The target is archaeal elongation factor 1-beta: MATVGVIIQVVPGSPDADFDKISEECSKLIKAFAETERVDVKLEPMAFGLKAIKLLFLMEEEKGDLEPLEEQLKKVEGVQNAETIDVRRTIG

The starting design is a 90-residue minibinder: SMKEEEVPGMSLREIEARRRRIIEENRGRNVVIMFITKKRIYAYLAVKGRLLEALRAKYSEDFAQMLIRNVMEYVRGYPNVEWIIFREKQ

The site on the target includes a greasy stretch of strand and loop (Met46, Ala47, Phe48, Gly49 and Leu50), the nearby Val11 and Gly13, and a polar patch around Gln80, Asn81, Glu83 and Glu70. The binder meets it with its third and fourth strands and its second helix. All structures and outcomes here are computed, not measured: each reported effect rests on how a structure prediction rates the interface. Every mutant is made from the incumbent, the best design so far, and compared with it. All changes are in the binder.

What happens on changing methionine 10 to glutamate and leucine 45 to alanine? Met10 lies in a loop with no steady target contact, while Leu45, on the third strand, rests against the target's Phe48. Predicted binding is unchanged, so the starting design stays. Ala45 still reaches the ring, suggesting that a small side chain suffices, and the binder's Glu53 loses its hydrogen bond to the Phe48 backbone at no evident net cost.

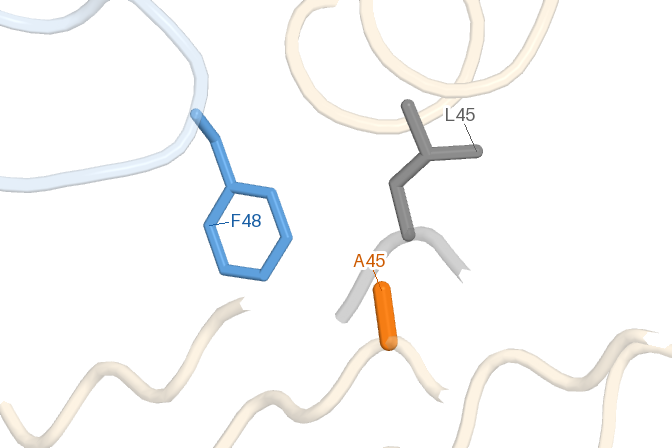
Leucine 45 to alanine beside the target's Phe48, with the old side chain gray, the new one orange and target residues blue. Throughout, dashed lines are the polar contacts of just the one model drawn; the text goes by what most predictions agree on, which may be fewer bonds.

How does the design fare with arginine 29 to lysine and asparagine 70 to histidine? Arg29 has no lasting contact, but Asn70, on the second helix, hydrogen-bonds to the target's Phe48 backbone and touches its Leu50. The mutant ranks about the same and is set aside. His70 keeps both interactions and reaches the target's Pro15, though the binder's Met66 and Tyr74 shed contacts, perhaps offsetting that addition.

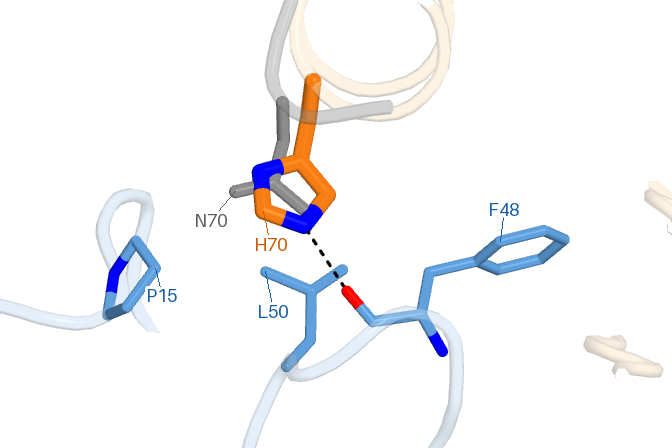
Asparagine 70 to histidine, with the target's Pro15, Phe48 and Leu50.

What about methionine 66 to proline with tyrosine 74 to serine? On the second helix, Met66 covers the target's Gly13, Leu50 and Gln80, and Tyr74 lies against its Phe48 and Gly49. Predicted binding is sharply reduced, and no reliable complex emerges. Proline tends to disrupt helices and serine cannot replace a ring's surface, so either could be responsible.

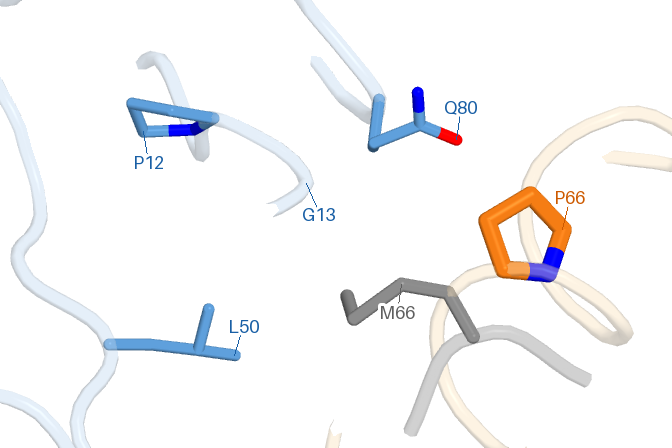
Methionine 66 to proline, with the target's Pro12, Gly13, Leu50 and Gln80.

What follows from tyrosine 44 to phenylalanine and asparagine 70 to glutamine? Tyr44, on the third strand, only grazes the target's Phe48, while Asn70 bonds to that residue's backbone and meets Leu50. This mutant is expected to be a stronger binder and becomes the incumbent, carrying both changes forward. Phe44 stays marginal, and the longer Gln70 keeps the hydrogen bond while adding the target's Pro15. Histidine reached Pro15 too without a gain, so contacts alone do not explain the result.

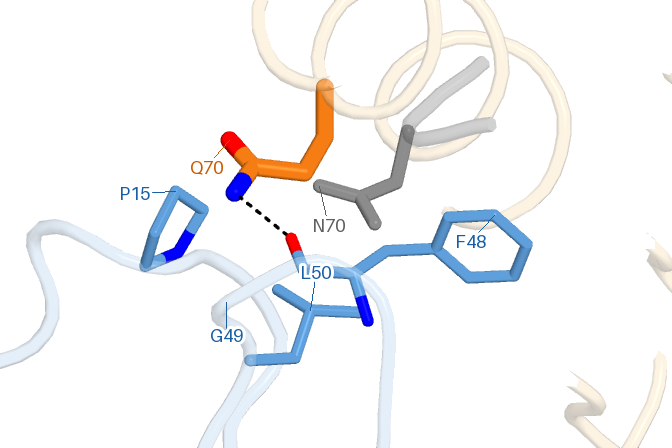
Asparagine 70 to glutamine, with the target's Pro15, Phe48, Gly49 and Leu50.

How do leucine 45 to methionine and alanine 54 to isoleucine compare? Leu45 leans on the target's Phe48, and Ala54, on the fourth strand, skims its Met46 and Ala47. The ranking holds level and the incumbent stays. Both new residues touch what the old ones did, so their different shapes seem to offer the target little.

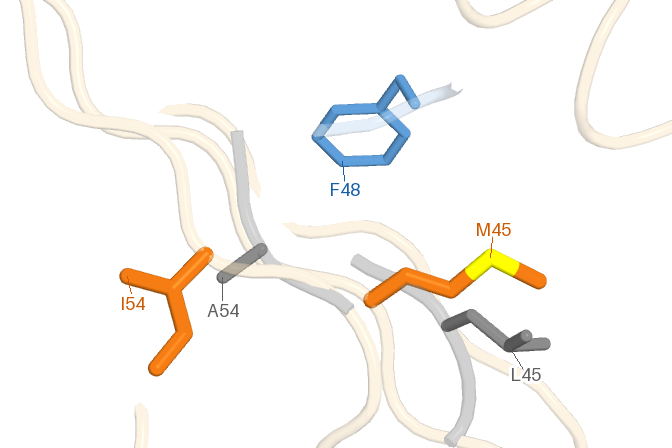
Leucine 45 to methionine and alanine 54 to isoleucine, with the target's Phe48.

What comes of glutamate 53 to asparagine and phenylalanine 63 to tyrosine? Glu53, on the fourth strand, lies along the target's Phe48 and hydrogen-bonds to its backbone. Phe63, on the second helix, contacts the target's Val11, Gly13 and Gln80. The mutant ranks far worse, with no dependable placement on the target. Asparagine may be too short, or the new hydroxyl may fit poorly; this pair cannot separate the two.

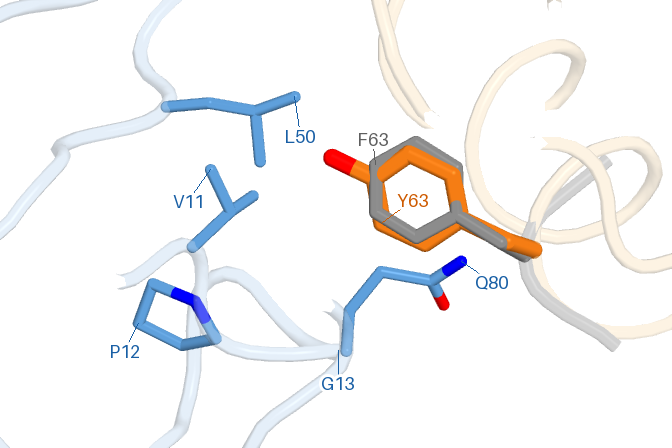
Phenylalanine 63 to tyrosine, with the target's Val11, Gly13, Leu50 and Gln80.

What is the effect of leucine 55 to tryptophan and tyrosine 74 to isoleucine? From the fourth strand, Leu55 spans the target's Met46, Ala47 and Phe48, while Tyr74 covers Phe48 and Gly49. A much weaker binder is expected, and its position is uncertain. Tryptophan may crowd the site, and branched isoleucine lacks tyrosine's flat face.

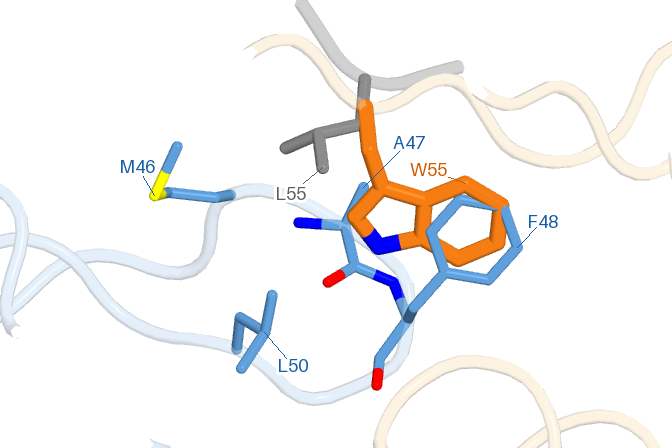
Leucine 55 to tryptophan, overlaid on the incumbent's pose, with the target's Met46, Ala47, Phe48 and Leu50.

And leucine 45 to phenylalanine with glutamate 53 to isoleucine? Both old residues touch the target's Phe48, and Glu53 also bonds to its backbone. Predicted binding falls steeply. Both replacements still meet Phe48, and Ile53 adds the target's Ala47 but cannot form the side-chain hydrogen bond. The first mutant lost that bond without harm, so crowding around the ring or the missing charge may also matter.

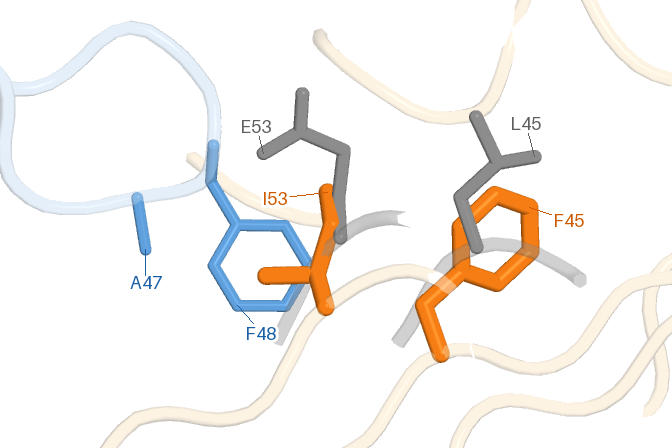
Glutamate 53 to isoleucine and leucine 45 to phenylalanine, with the target's Ala47 and Phe48.

Where do alanine 43 to isoleucine and leucine 55 to serine lead? Ala43, on the third strand, sits against the target's Phe48, and Leu55 covers Met46 through Phe48. The mutant ranks much worse. Ser55 retains only Phe48, and although Ile43 touches the ring, the binder's Leu45 no longer does. Serine probably leaves greasy surface uncovered, while isoleucine may displace the ring.

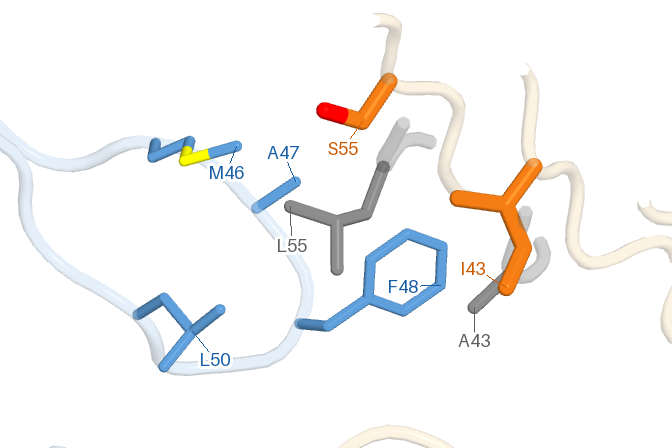
Leucine 55 to serine and alanine 43 to isoleucine, with the target's Met46, Ala47, Phe48 and Leu50.

What do leucine 45 to lysine and tyrosine 74 to leucine do? Both old side chains flank the target's Phe48, with Tyr74 also reaching Gly49. Predicted binding is greatly reduced, and the model cannot settle on an arrangement. A charge beside the greasy ring could be costly, as could losing the aromatic partner at 74.

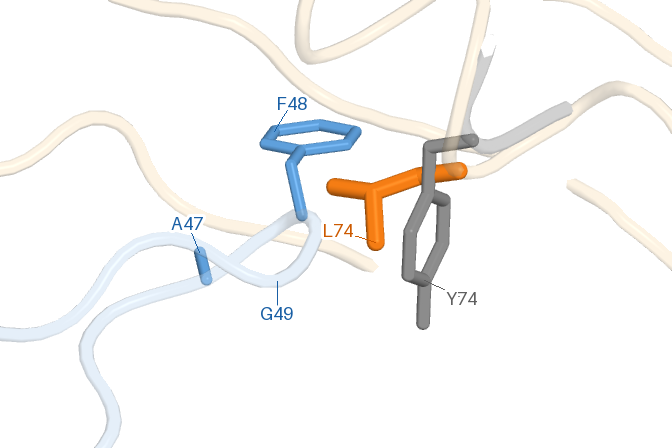
Tyrosine 74 to leucine, overlaid on the incumbent's pose, with the target's Ala47, Phe48 and Gly49.

How does phenylalanine 44 to tryptophan with tyrosine 74 to phenylalanine turn out? Phe44 brushes the target's Phe48, while Tyr74 presses on it and on Gly49. The mutant ranks alongside the incumbent, which is retained. Trp44 remains peripheral, and Phe74 keeps Phe48 but gives up Gly49. The ring at 74 therefore seems more important than its hydroxyl.

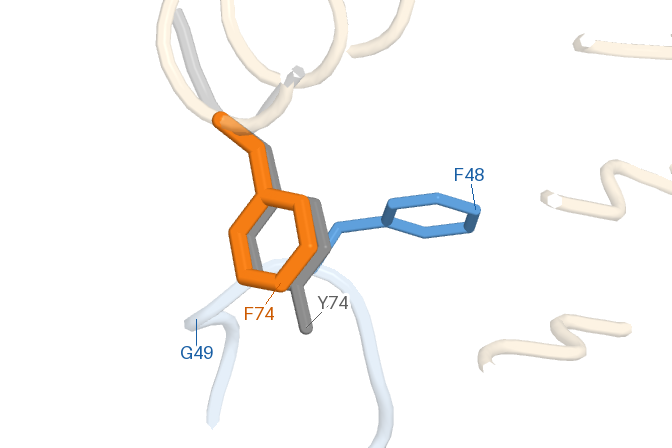
Tyrosine 74 to phenylalanine, with the target's Phe48 and Gly49.

What if the changes are leucine 55 to tyrosine and phenylalanine 63 to tyrosine? Leu55 lies across the target's Met46, Ala47 and Phe48, and Phe63 meets its Val11, Gly13 and Gln80. Predicted binding is essentially unchanged, and neither change is kept. Both tyrosines preserve those contacts, and Tyr55 adds the target's Leu50, so there is apparently room for a single ring at 55. Tolerance of Tyr63 here casts suspicion on Asn53 in their earlier pairing.

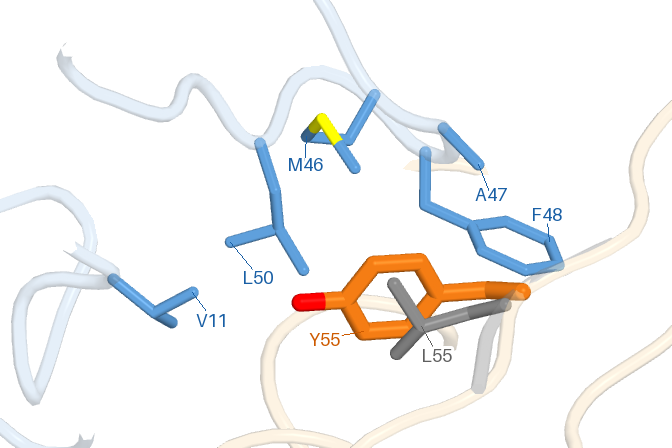
Leucine 55 to tyrosine, with the target's Val11, Met46, Ala47, Phe48 and Leu50.

What results from serine 60 to asparagine and tyrosine 74 to leucine? Ser60, in a loop, scarcely reaches the target's Gln80, whereas Tyr74 rests on its Phe48 and Gly49. The mutant is expected to be a far weaker binder, with no trustworthy bound structure. Every non-aromatic replacement at 74 has accompanied such a drop, which implicates the lost ring, though none was made alone.

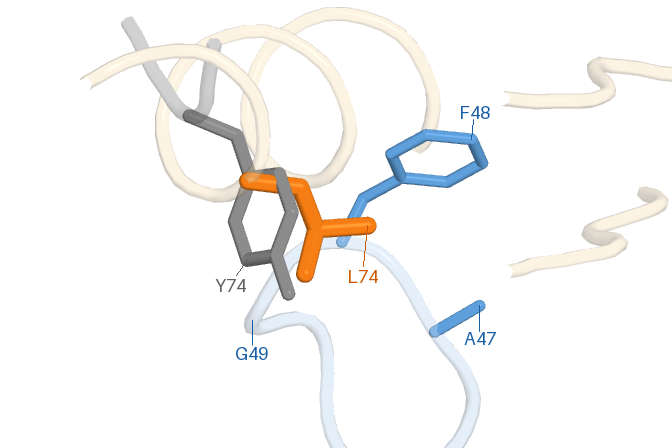
Tyrosine 74 to leucine, superposed on the incumbent's pose, with the target's Ala47, Phe48 and Gly49.

How about tyrosine 59 to histidine and phenylalanine 63 to glutamine? The loop residue Tyr59 lightly touches the target's Gln80, and Phe63 contacts Val11, Gly13 and Gln80. This pair ranks far worse. His59 makes no stable contact, Gln63 keeps only Gln80, and the binder's Met66 slips off the target's Leu50. A flexible amide probably cannot cover Val11 and Gly13 as a ring does.

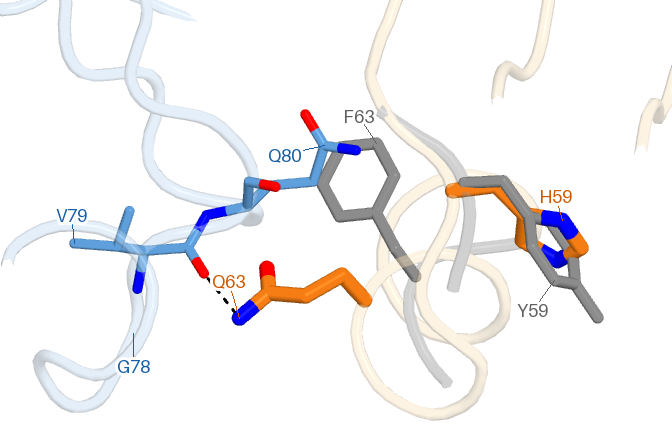
Phenylalanine 63 to glutamine and tyrosine 59 to histidine, with the old binder laid onto the new pose beside the target's Gly78, Val79 and Gln80.

What happens with lysine 58 to arginine and valine 71 to alanine? Lys58, on the fourth strand, bonds through its backbone to the target's Gln80, touches Asn81 and sits near the like-charged Lys74. The helix residue Val71 contacts the target's Phe48. Predicted binding is reduced. Arg58 adds a hydrogen bond to the Gln80 backbone and Ala71 still meets Phe48, so the contacts give no clear reason, though alanine may fit less snugly.

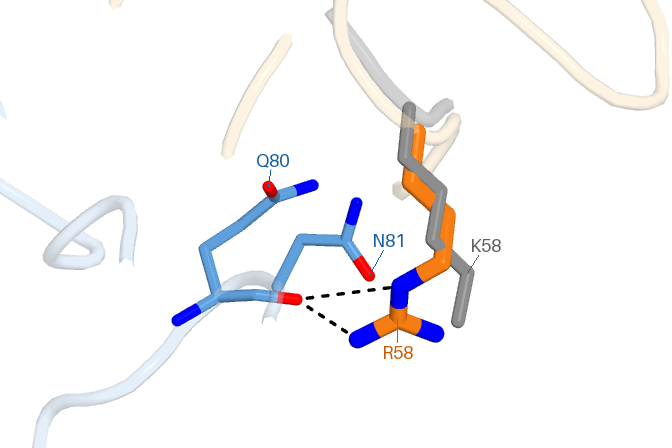
Lysine 58 to arginine, with the target's Gln80 and Asn81.

What about lysine 58 to leucine and leucine 67 to alanine? Lys58 engages the target's Gln80 and Asn81, and Leu67, on the second helix, just reaches its Leu50. The mutant ranks worse. Leu58 retains Asn81 but loses the backbone bond, and Ala67 loses touch with the target. Leucine may suit this polar patch poorly, or alanine may leave a gap under the helix.

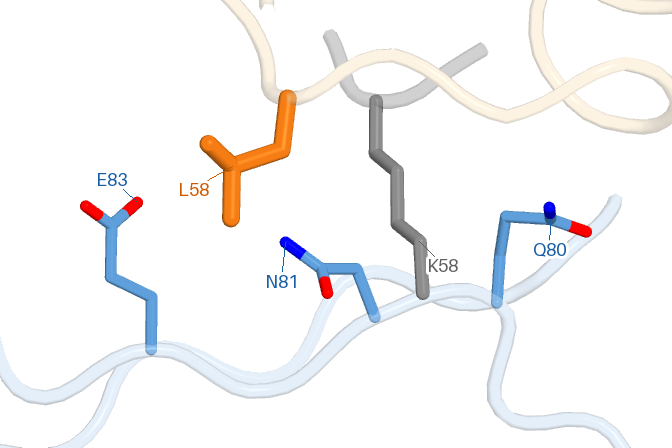
Lysine 58 to leucine, with the target's Gln80, Asn81 and Glu83.

How do phenylalanine 44 to glutamine and leucine 55 to lysine fare? Phe44 is at the fringe of the target's Phe48, while Leu55 covers Met46 through Phe48. A much weaker binder is expected, and the docking is unresolved. Lysine would bring charge onto a greasy surface, and glutamine might weaken the binder's own packing.

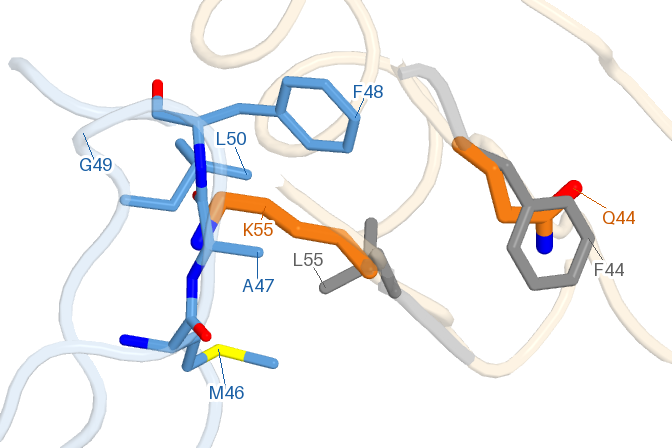
Leucine 55 to lysine and phenylalanine 44 to glutamine, overlaid on the incumbent's pose, with the target's Met46 through Leu50.

What is the outcome of aspartate 62 to glutamate and methionine 66 to phenylalanine? Both lie on the second helix, where Asp62 has no steady contact and Met66 now touches the target's Ser14, Pro15 and Leu50. Predicted binding is improved, and this mutant takes over as the incumbent with both changes. Phe66 rests on the target's Gly13, Leu50 and Gln80, Glu62 grazes Gln80, and the binder's Lys58 is no longer close to the target's Lys74. A rigid ring may fit well over glycine, but neither change is tested alone.

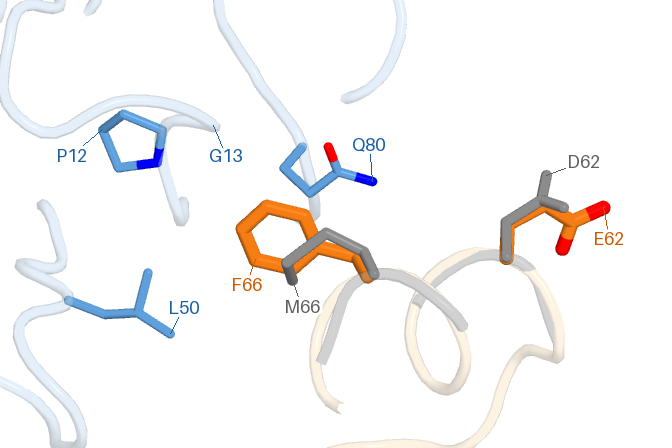
Methionine 66 to phenylalanine and aspartate 62 to glutamate, with the old binder laid onto the new pose beside the target's Pro12, Gly13, Leu50 and Gln80.

What comes of lysine 38 to arginine and alanine 57 to serine? Lys38 is in a loop with no regular target contact, and Ala57, on the fourth strand, skims the target's Glu83. The mutant ranks about the same, leaving the incumbent in place. Arg38 stays clear and Ser57 remains marginal, as might be expected of mild changes at the edge.

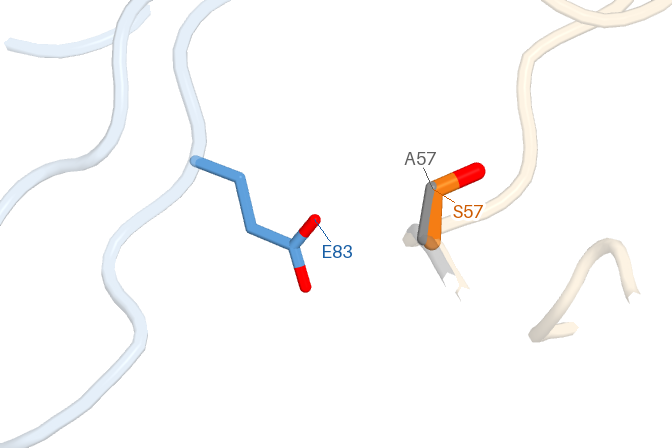
Alanine 57 to serine, with the target's Glu83.

The best design overall carries Phe44, Glu62, Phe66 and Gln70, and ranks far better than the start, with a confidently predicted interface: SMKEEEVPGMSLREIEARRRRIIEENRGRNVVIMFITKKRIYAFLAVKGRLLEALRAKYSEEFAQFLIRQVMEYVRGYPNVEWIIFREKQ

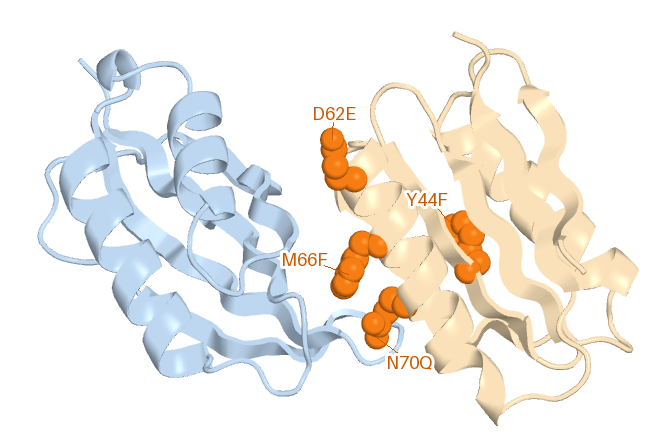
The final complex, with the target pale blue, the binder pale orange and the side chains that differ from the start as orange spheres.

The predictions favor a binder that encloses the target's Phe48. That means an aromatic ring at binder position 74, leucine or tyrosine at 55, and modest nonpolar side chains at 43, 45 and 71. Glu53 and Gln70 supply hydrogen bonds to the Phe48 backbone. Rings at 63 and 66 are favored for covering the target's Val11, Gly13, Leu50 and Gln80. Lysine suits 58, where the final model shows salt bridges to the target's Glu67 and Glu70, although its partners vary between models.

Because changes came in pairs, the cautions are inferences. The predictions disfavor non-aromatic residues at 74, serine or lysine at 55, glutamine at 63, replacing Glu53, proline in the second helix, and added bulk or positive charge at 43 or 45 beside the target's Phe48.